# Single replacements in a nanobody modelled against a PIN domain nuclease

## Starting design

The starting design was a 113-residue nanobody (VHH), modelled against a largely helical surface of a PIN domain nuclease from Thermoprotei. All structures and binding effects described here were computed, and none was measured in a laboratory.

Target sequence: MSTYIDTNVLIAYINPKDPNHIKAKEIIENTISKVVSQIVVLELFSVYSRNMDLTDIELEALVNYILKKSSVLVKNVDWKILYEYSLSYANKLKLKTLDLLHTIAAYLLNTDTIATFDKDIAHREKQVNKALGLKVYCPLLQE

Starting nanobody: QVQLQESGGGLVQPGGSLRLSCAASGTSFFDFMNGWYRQAPGKERELVASIIEDDVRIYAESVEGRFTISRDNVKNTLYLQMNSLKPEDTAMYYCRDLFTRSWGQGTQVTVSS

Predicted structure:
């Protein structure tokens, strides 16, 4: 039983001033088996390079620190397979590109759950579960 | 918003030491990722040292082994200990809190005979 951690959870986890920090901390610290794909790593580089004026060495160190502190395992998905499955499921899921890629990566990595703060993924929970057998955990929509 | 103030610069002979301080006040805190940067006349601003929490310290190759970055979260102050100073260390030194992307006004370090 493993959980795919969406990028926005990691971002909220590392920043104590993030409005979602407490919820992210609960996810990260209460989940034993956490995985991310190389898409999450790429997205972390993209987010912090745009939002912080970092040198290359600082950016690499920050992303590596976030991954280590979150105790996530980075697993690579074959890009060709990810692309092909994303095309095959696009109409069933109707997700934006990055959300689709994360969802298919979570499926291809055999995770049980995708944890996210993205409401667009969460609103598609039934379609994601029906098509892929993947559960969606989004605390922003939970009762 | 940004309330950072560098101090501790000055004129020093080669081989000497200086300790730079950067005080944060108001609602600013040094609590995650912070750094020291420098800019010599006619050059681009460059990294000197960065610290992530208490766990990771990053140094430019030119200063490694001579400079030490540290932080005191009780005093809300970032430090740069500079030993074995060289003329090429002459620059304006700036601190930065990397989440707020704010710069201080800088403190001049001049290393000359």
């Amino acid at each position: 039983m493993s959980t795919y951690i969406d990028t926005n959870v990691l971002i909220a986890y590392i920043n104590p001033k993030d409005p979602n920090h407490i919820k992210a901390k609960e996810i990260i610290e209460n989940t034993i088996s956490k995985v991310v794909s190389q898409i999450v790593v790429l997205e972390l580089f993209s987010v912090y390079s745009r939002n912080m004026d970092l040198t290359d060495i600082e950016l690499e160190a920050l992303v590596n620190y976030i991954l280590k502190k979150s105790s996530v395992l980075v697993k690579n998905v074959d890009w060709k397979i990810l692309y092909e499955y994303s095309l095959s499921y696009a109409n069933k899921l109707k997700l934006k590109t990055l959300d689709l890629l994360h969802t298919i990566a979570a499926y291809l990595l055999n995770t049980d759950t995708i944890a996210t703060f993205d409401k667009d993924i969460a609103h598609r929970e039934k379609q994601v579960n029906k098509a892929l057998g993947l559960k969606v955990y989004c605390p922003l929509l939970q009762e | 918003q940004v309330q950072l103030q560098e101090s501790g610069g000055g004129l020093v002979q080669p081989g000497g030491s200086l300790r730079l301080s950067c005080a944060a006040s108001g609602t600013s805190f040094f609590d995650f990722m912070n750094g020291w940067y420098r800019q010599a006349p006619g050059k681009e601003r460059e990294l000197v040292a960065s610290i992530i929490e208490d766990d990771v310290r990053i140094y430019a190759e030119s200063v490694e082994g001579r400079f030490t970055i540290s932080r005191d979260n009780v005093k809300n102050t970032l430090y740069l200990q500079m030993n074995s100073l060289k003329p090429e260390d002459t620059a304006m030194y700036y601190c930065r809190d990397l989440f707020t992307r704010s710069w201080g006004q800088g403190t001049q370090v001049t290393v000359s005979s």

Residues are numbered sequentially along each chain, not by an antibody scheme. The binder's Y37, L47, S50 and I58 gathered around target E58, while I52, E53, D55 and V56 of CDR2 met target Y65. In CDR1, F32 and M33 covered hydrophobic side chains, including target L62. CDR3 lay against the target's N51 to L54 stretch, where binder R96 formed a salt bridge with target D53.

## S50Y

Binder S50, in CDR2, packed against target E58 and hydrogen-bonded to it. Replacing it with tyrosine greatly weakened the predicted interaction. The candidate had no reliable pose, so its contacts could not be assigned. The ring was probably too large for the space beside E58.

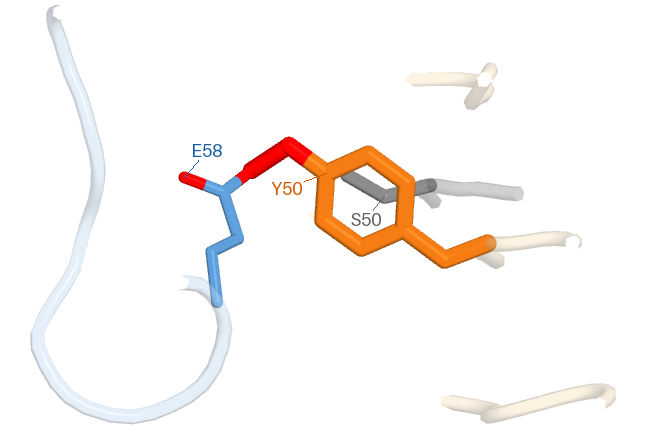
S50Y beside target E58, with the old side chain in gray, the new one in orange and the target in blue. The close-ups each come from a single predicted structure, whose polar contacts are dashed; only those that persist from model to model count as bonds in the text.

## F99Y

Binder F99, in CDR3, rested on target N15 and M52. Computed binding with tyrosine there was essentially unaltered, and the starting design remained the running best. Y99 traded the packing for a hydrogen bond to N15, while binder E53 lost its salt bridge to target K69. The gain and losses may have offset each other.

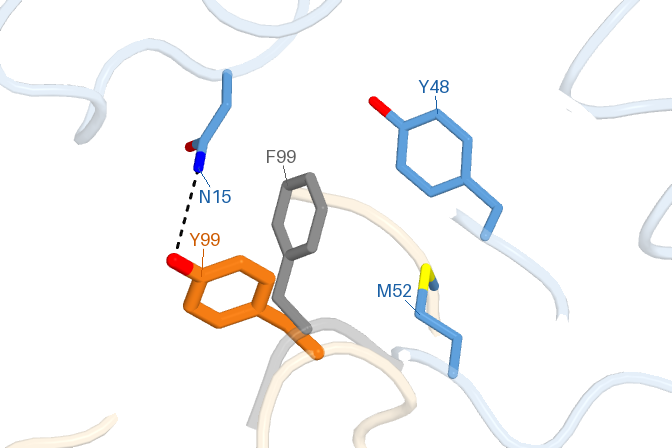
F99Y with target N15, Y48 and M52.

## I58R

Binder I58, in CDR2, packed on target E58 and A61. Introduced here, arginine severely compromised the predicted affinity. No dependable pose emerged. Although arginine can pair with glutamate, its long, charged side chain was probably a poor substitute for compact hydrophobic packing against the helix.

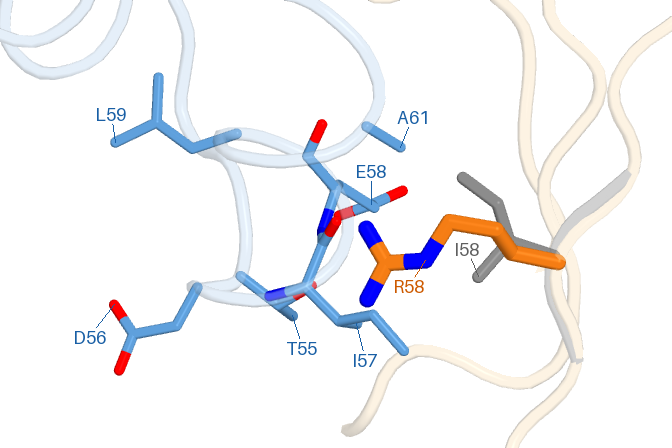
I58R, laid onto the earlier design's pose, with target T55 to L59 and A61.

## E53N

Binder E53, in CDR2, packed on and hydrogen-bonded to target Y65 and formed a salt bridge with target K69. With asparagine, modelled target engagement improved, and this candidate became the running best.

N53 gave up the salt bridge, kept its hold on Y65 and added a hydrogen bond to the backbone of target I14. An amide can donate to a backbone carbonyl, which a charged carboxylate cannot, and this may explain the gain. Elsewhere, binder D31 formed a salt bridge with target K17 and binder F32 reached target N15, while binder I52 and F99 released target A61 and M52, respectively.

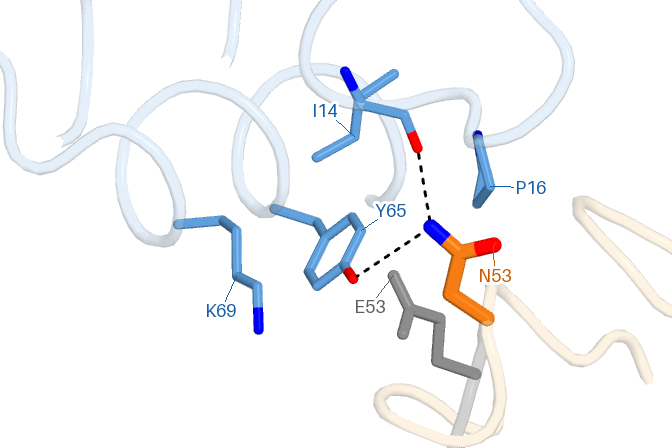
E53N with target I14, P16, Y65 and K69.

## I52F

Binder I52, in CDR2, lay against target L62 and Y65. Phenylalanine in its place was predicted to weaken the interaction greatly. F52 kept those partners and reached target A61, but binder N53 lost its bond to the target I14 backbone and binder I58 came off target E58. The larger ring seemed to make its extra contact by displacing its neighbours.

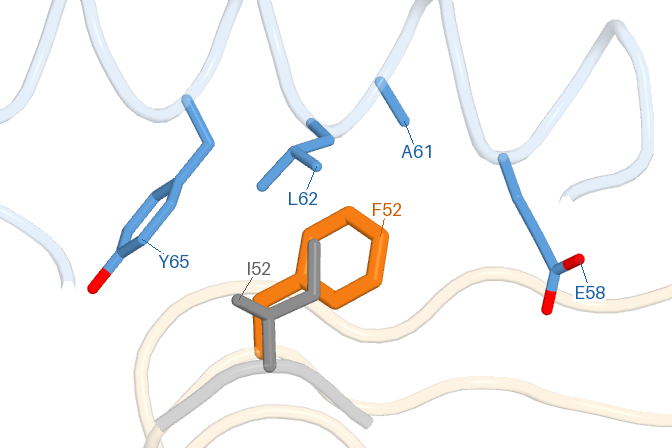
I52F with target E58, A61, L62 and Y65.

## L98H

In the running best, binder L98 of CDR3 packed on target L54. Computed binding was tighter with histidine, and the replacement was carried forward alongside E53N.

H98 packed on both M52 and L54 of the target and hydrogen-bonded to its E58. Binder R96 also gained a bond to the M52 backbone, and binder F99 settled on target K17. Histidine probably suited this border between greasy and acidic residues because its ring can both pack and donate a hydrogen bond.

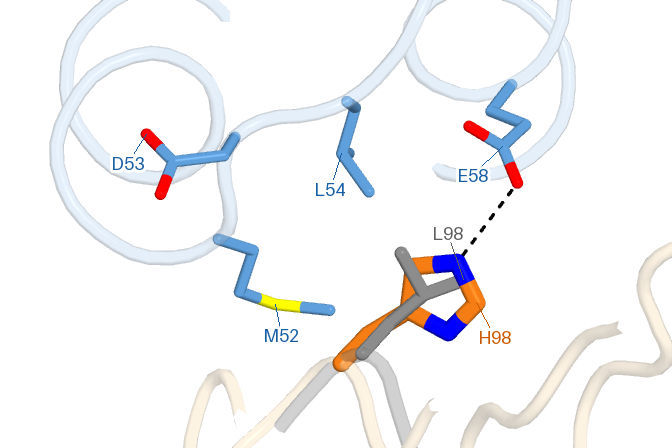
L98H with target M52, D53, L54 and E58.

## S50A

Binder S50 still hydrogen-bonded to target E58. With alanine introduced, the predicted affinity was roughly conserved, and the running best was unchanged. A50 packed on E58 without the bond. Small size therefore appeared to matter more than the hydroxyl, perhaps because binder Y37 and H98 also offered E58 polar partners.

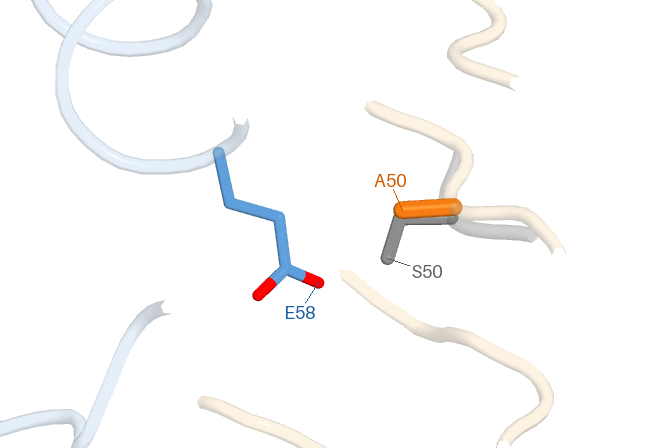
S50A beside target E58.

## F32M

Binder F32, in CDR1, spanned target I14, N15, P16, M52 and L62. Methionine reduced modelled target engagement and was not kept. M32 packed only on I14, and binder D31 and F99 stopped packing on target K17. New contacts from binder M33 to L62 and from F99 to M52 apparently did not compensate. A narrow, flexible chain probably could not cover this patch as the flat ring had.

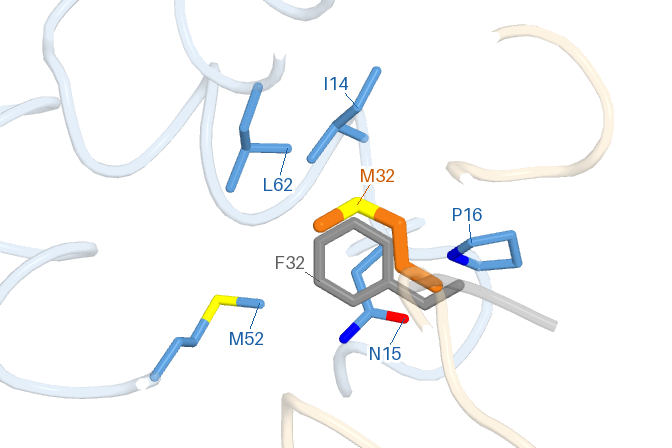
F32M with target I14, N15, P16, M52 and L62.

## F99V

Binder F99 now packed on target K17. Shrinking it to valine left the predicted interaction about where it was, and phenylalanine stayed. V99 only grazed target M52, and the backbone of binder F29 lost a hydrogen bond to K17. The ring's packing thus seemed to contribute little.

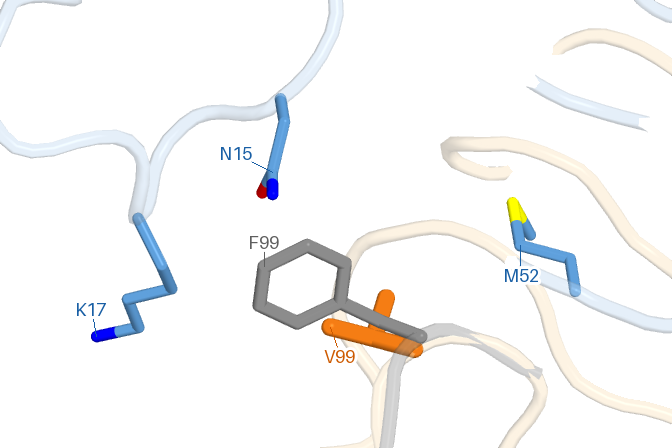
F99V with target N15, K17 and M52.

## F99W

The same phenylalanine, resting on target K17, was enlarged to tryptophan. Computed binding was much the same, so the running best stood. W99 made only glancing contact with target N15, K17 and M52, suggesting that no pocket was available for the larger ring.

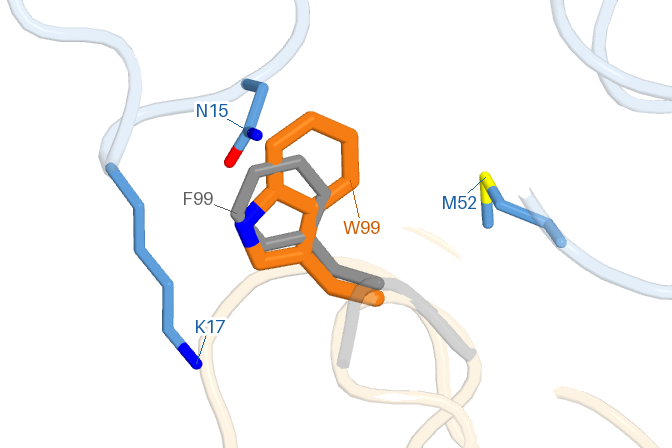
F99W with target N15, K17 and M52.

## S50R

Binder S50, the hydrogen-bond partner of target E58, was replaced with arginine. The predicted affinity fell sharply, and the candidate could not be placed on the target with confidence. Together with the tyrosine and alanine results, this pointed to a size limit that a complementary charge could not overcome.

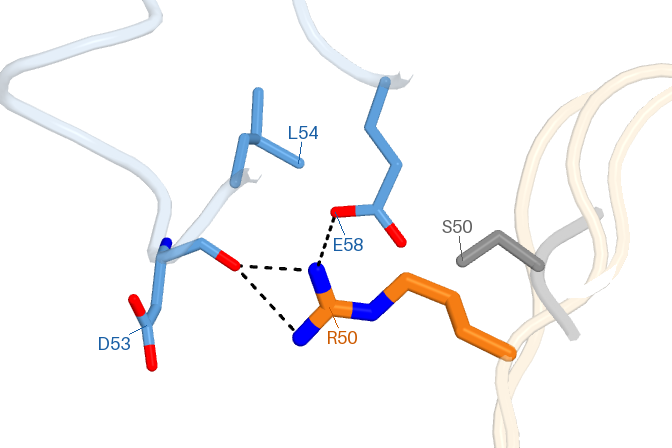
S50R with target D53, L54 and E58.

## M33L

Binder M33, in CDR1, packed on target M52, L54 and E58. Modelled engagement with leucine was lower than for the running best, and methionine was retained. L33 merely brushed target M52, L54 and L62, although binder F99 gained packing on M52. Leucine is similarly hydrophobic, but its shorter, branched shape probably filled the space less well.

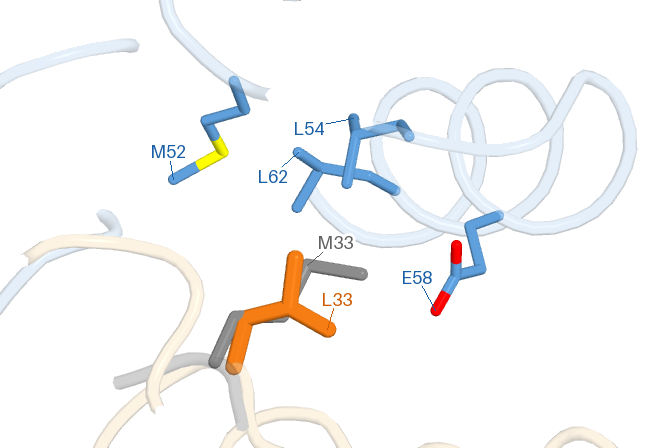
M33L with target M52, L54, E58 and L62.

## F99Y with E53N and L98H

Tyrosine again replaced binder F99, which in this background lay on target K17. It made little difference to the predicted interaction and was not adopted. Y99 only skimmed target N15 and M52. The earlier hydrogen bond to N15 did not recur, suggesting that it was not a stable feature.

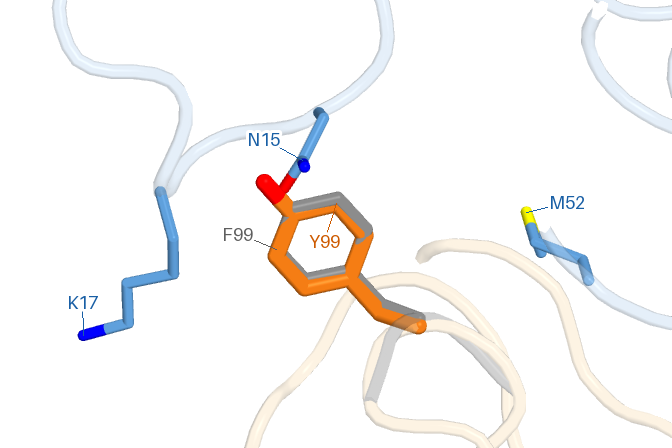
F99Y with target N15, K17 and M52.

## F99M

Methionine was substituted for the binder's F99 ring, which packed on target K17. Computed binding was again comparable, and the running best was kept. M99 packed on target M52 instead, and the binder F29 backbone lost its bond to K17. Position 99 appeared to be peripheral, changing partners with little consequence.

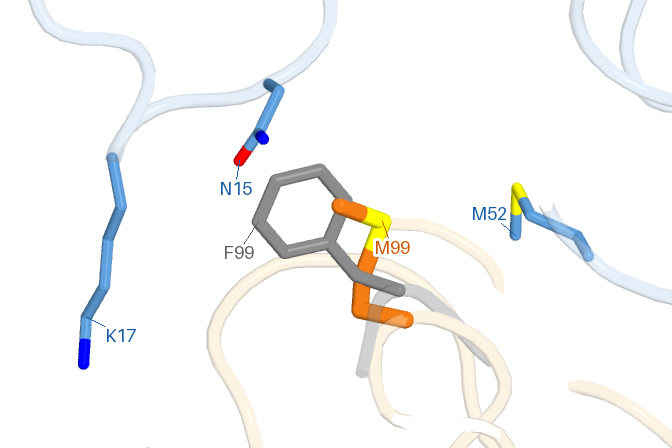
F99M with target N15, K17 and M52.

## N53D

Binder N53 hydrogen-bonded to the target I14 backbone and to target Y65, on which it also packed. Introducing aspartate compromised the predicted affinity, and asparagine stayed.

The binder's new D53 held Y65 but lost the backbone bond. Binder D55 also lost a salt bridge to target K69, and binder D31 and F32 stopped packing on target K17 and N15, respectively, though binder M33 and F99 picked up other contacts. Since aspartate and asparagine are nearly the same size, the benefit of E53N likely came from the neutral amide rather than from shortening alone.

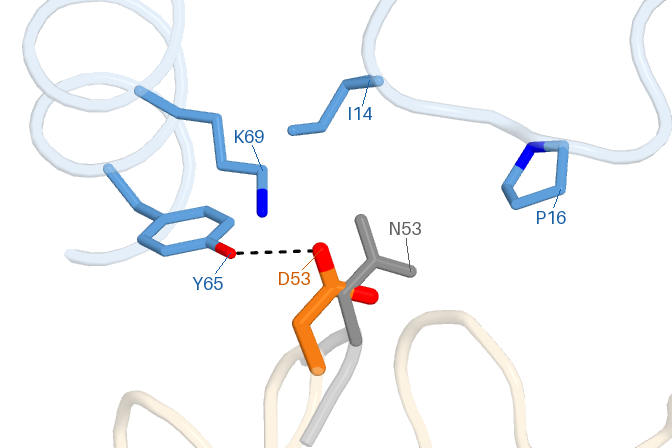
N53D with target I14, P16, Y65 and K69.

## Final design

The best design overall carried E53N and L98H. It had a confidently modelled interface and was predicted to bind far better than the start.

Final nanobody: QVQLQESGGGLVQPGGSLRLSCAASGTSFFDFMNGWYRQAPGKERELVASIINDDVRIYAESVEGRFTISRDNVKNTLYLQMNSLKPEDTAMYYCRDHFTRSWGQGTQVTVSS

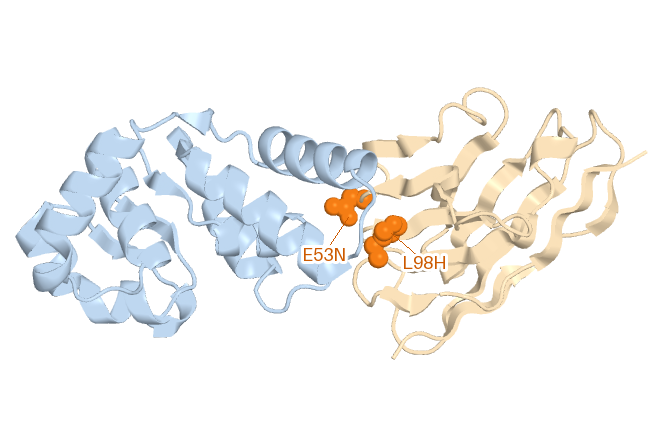
The final complex, with the target in pale blue, the binder in pale orange and the side chains changed by E53N and L98H as orange spheres.

## What the target wants from a binder

The predictions favored hydrophobic side chains of the right shape on the surface formed by target I14, M52, L54, A61, L62 and Y65. In the binder, that meant a broad aromatic ring at 32, a flexible methionine at 33 and compact isoleucines at 52 and 58. They also favored well-placed hydrogen-bond donors: asparagine at 53 for the target I14 backbone, and histidine at 98 for target E58. Binder position 50 needed to be small, with serine and alanine about equal, whereas 99 tolerated every aromatic or aliphatic residue tried.

Salt bridges from binder D31 and D97 to target K17, D55 to target K69 and R96 to target D53 completed the modelled interface, but these binder positions were never varied.

The predictions argued most strongly against bulk at binder positions 50 and 52, and against arginine at 50 or 58 despite the nearby glutamate. They also disfavored an acid at 53, and hydrophobic substitutes at 32 or 33 that covered less of the target.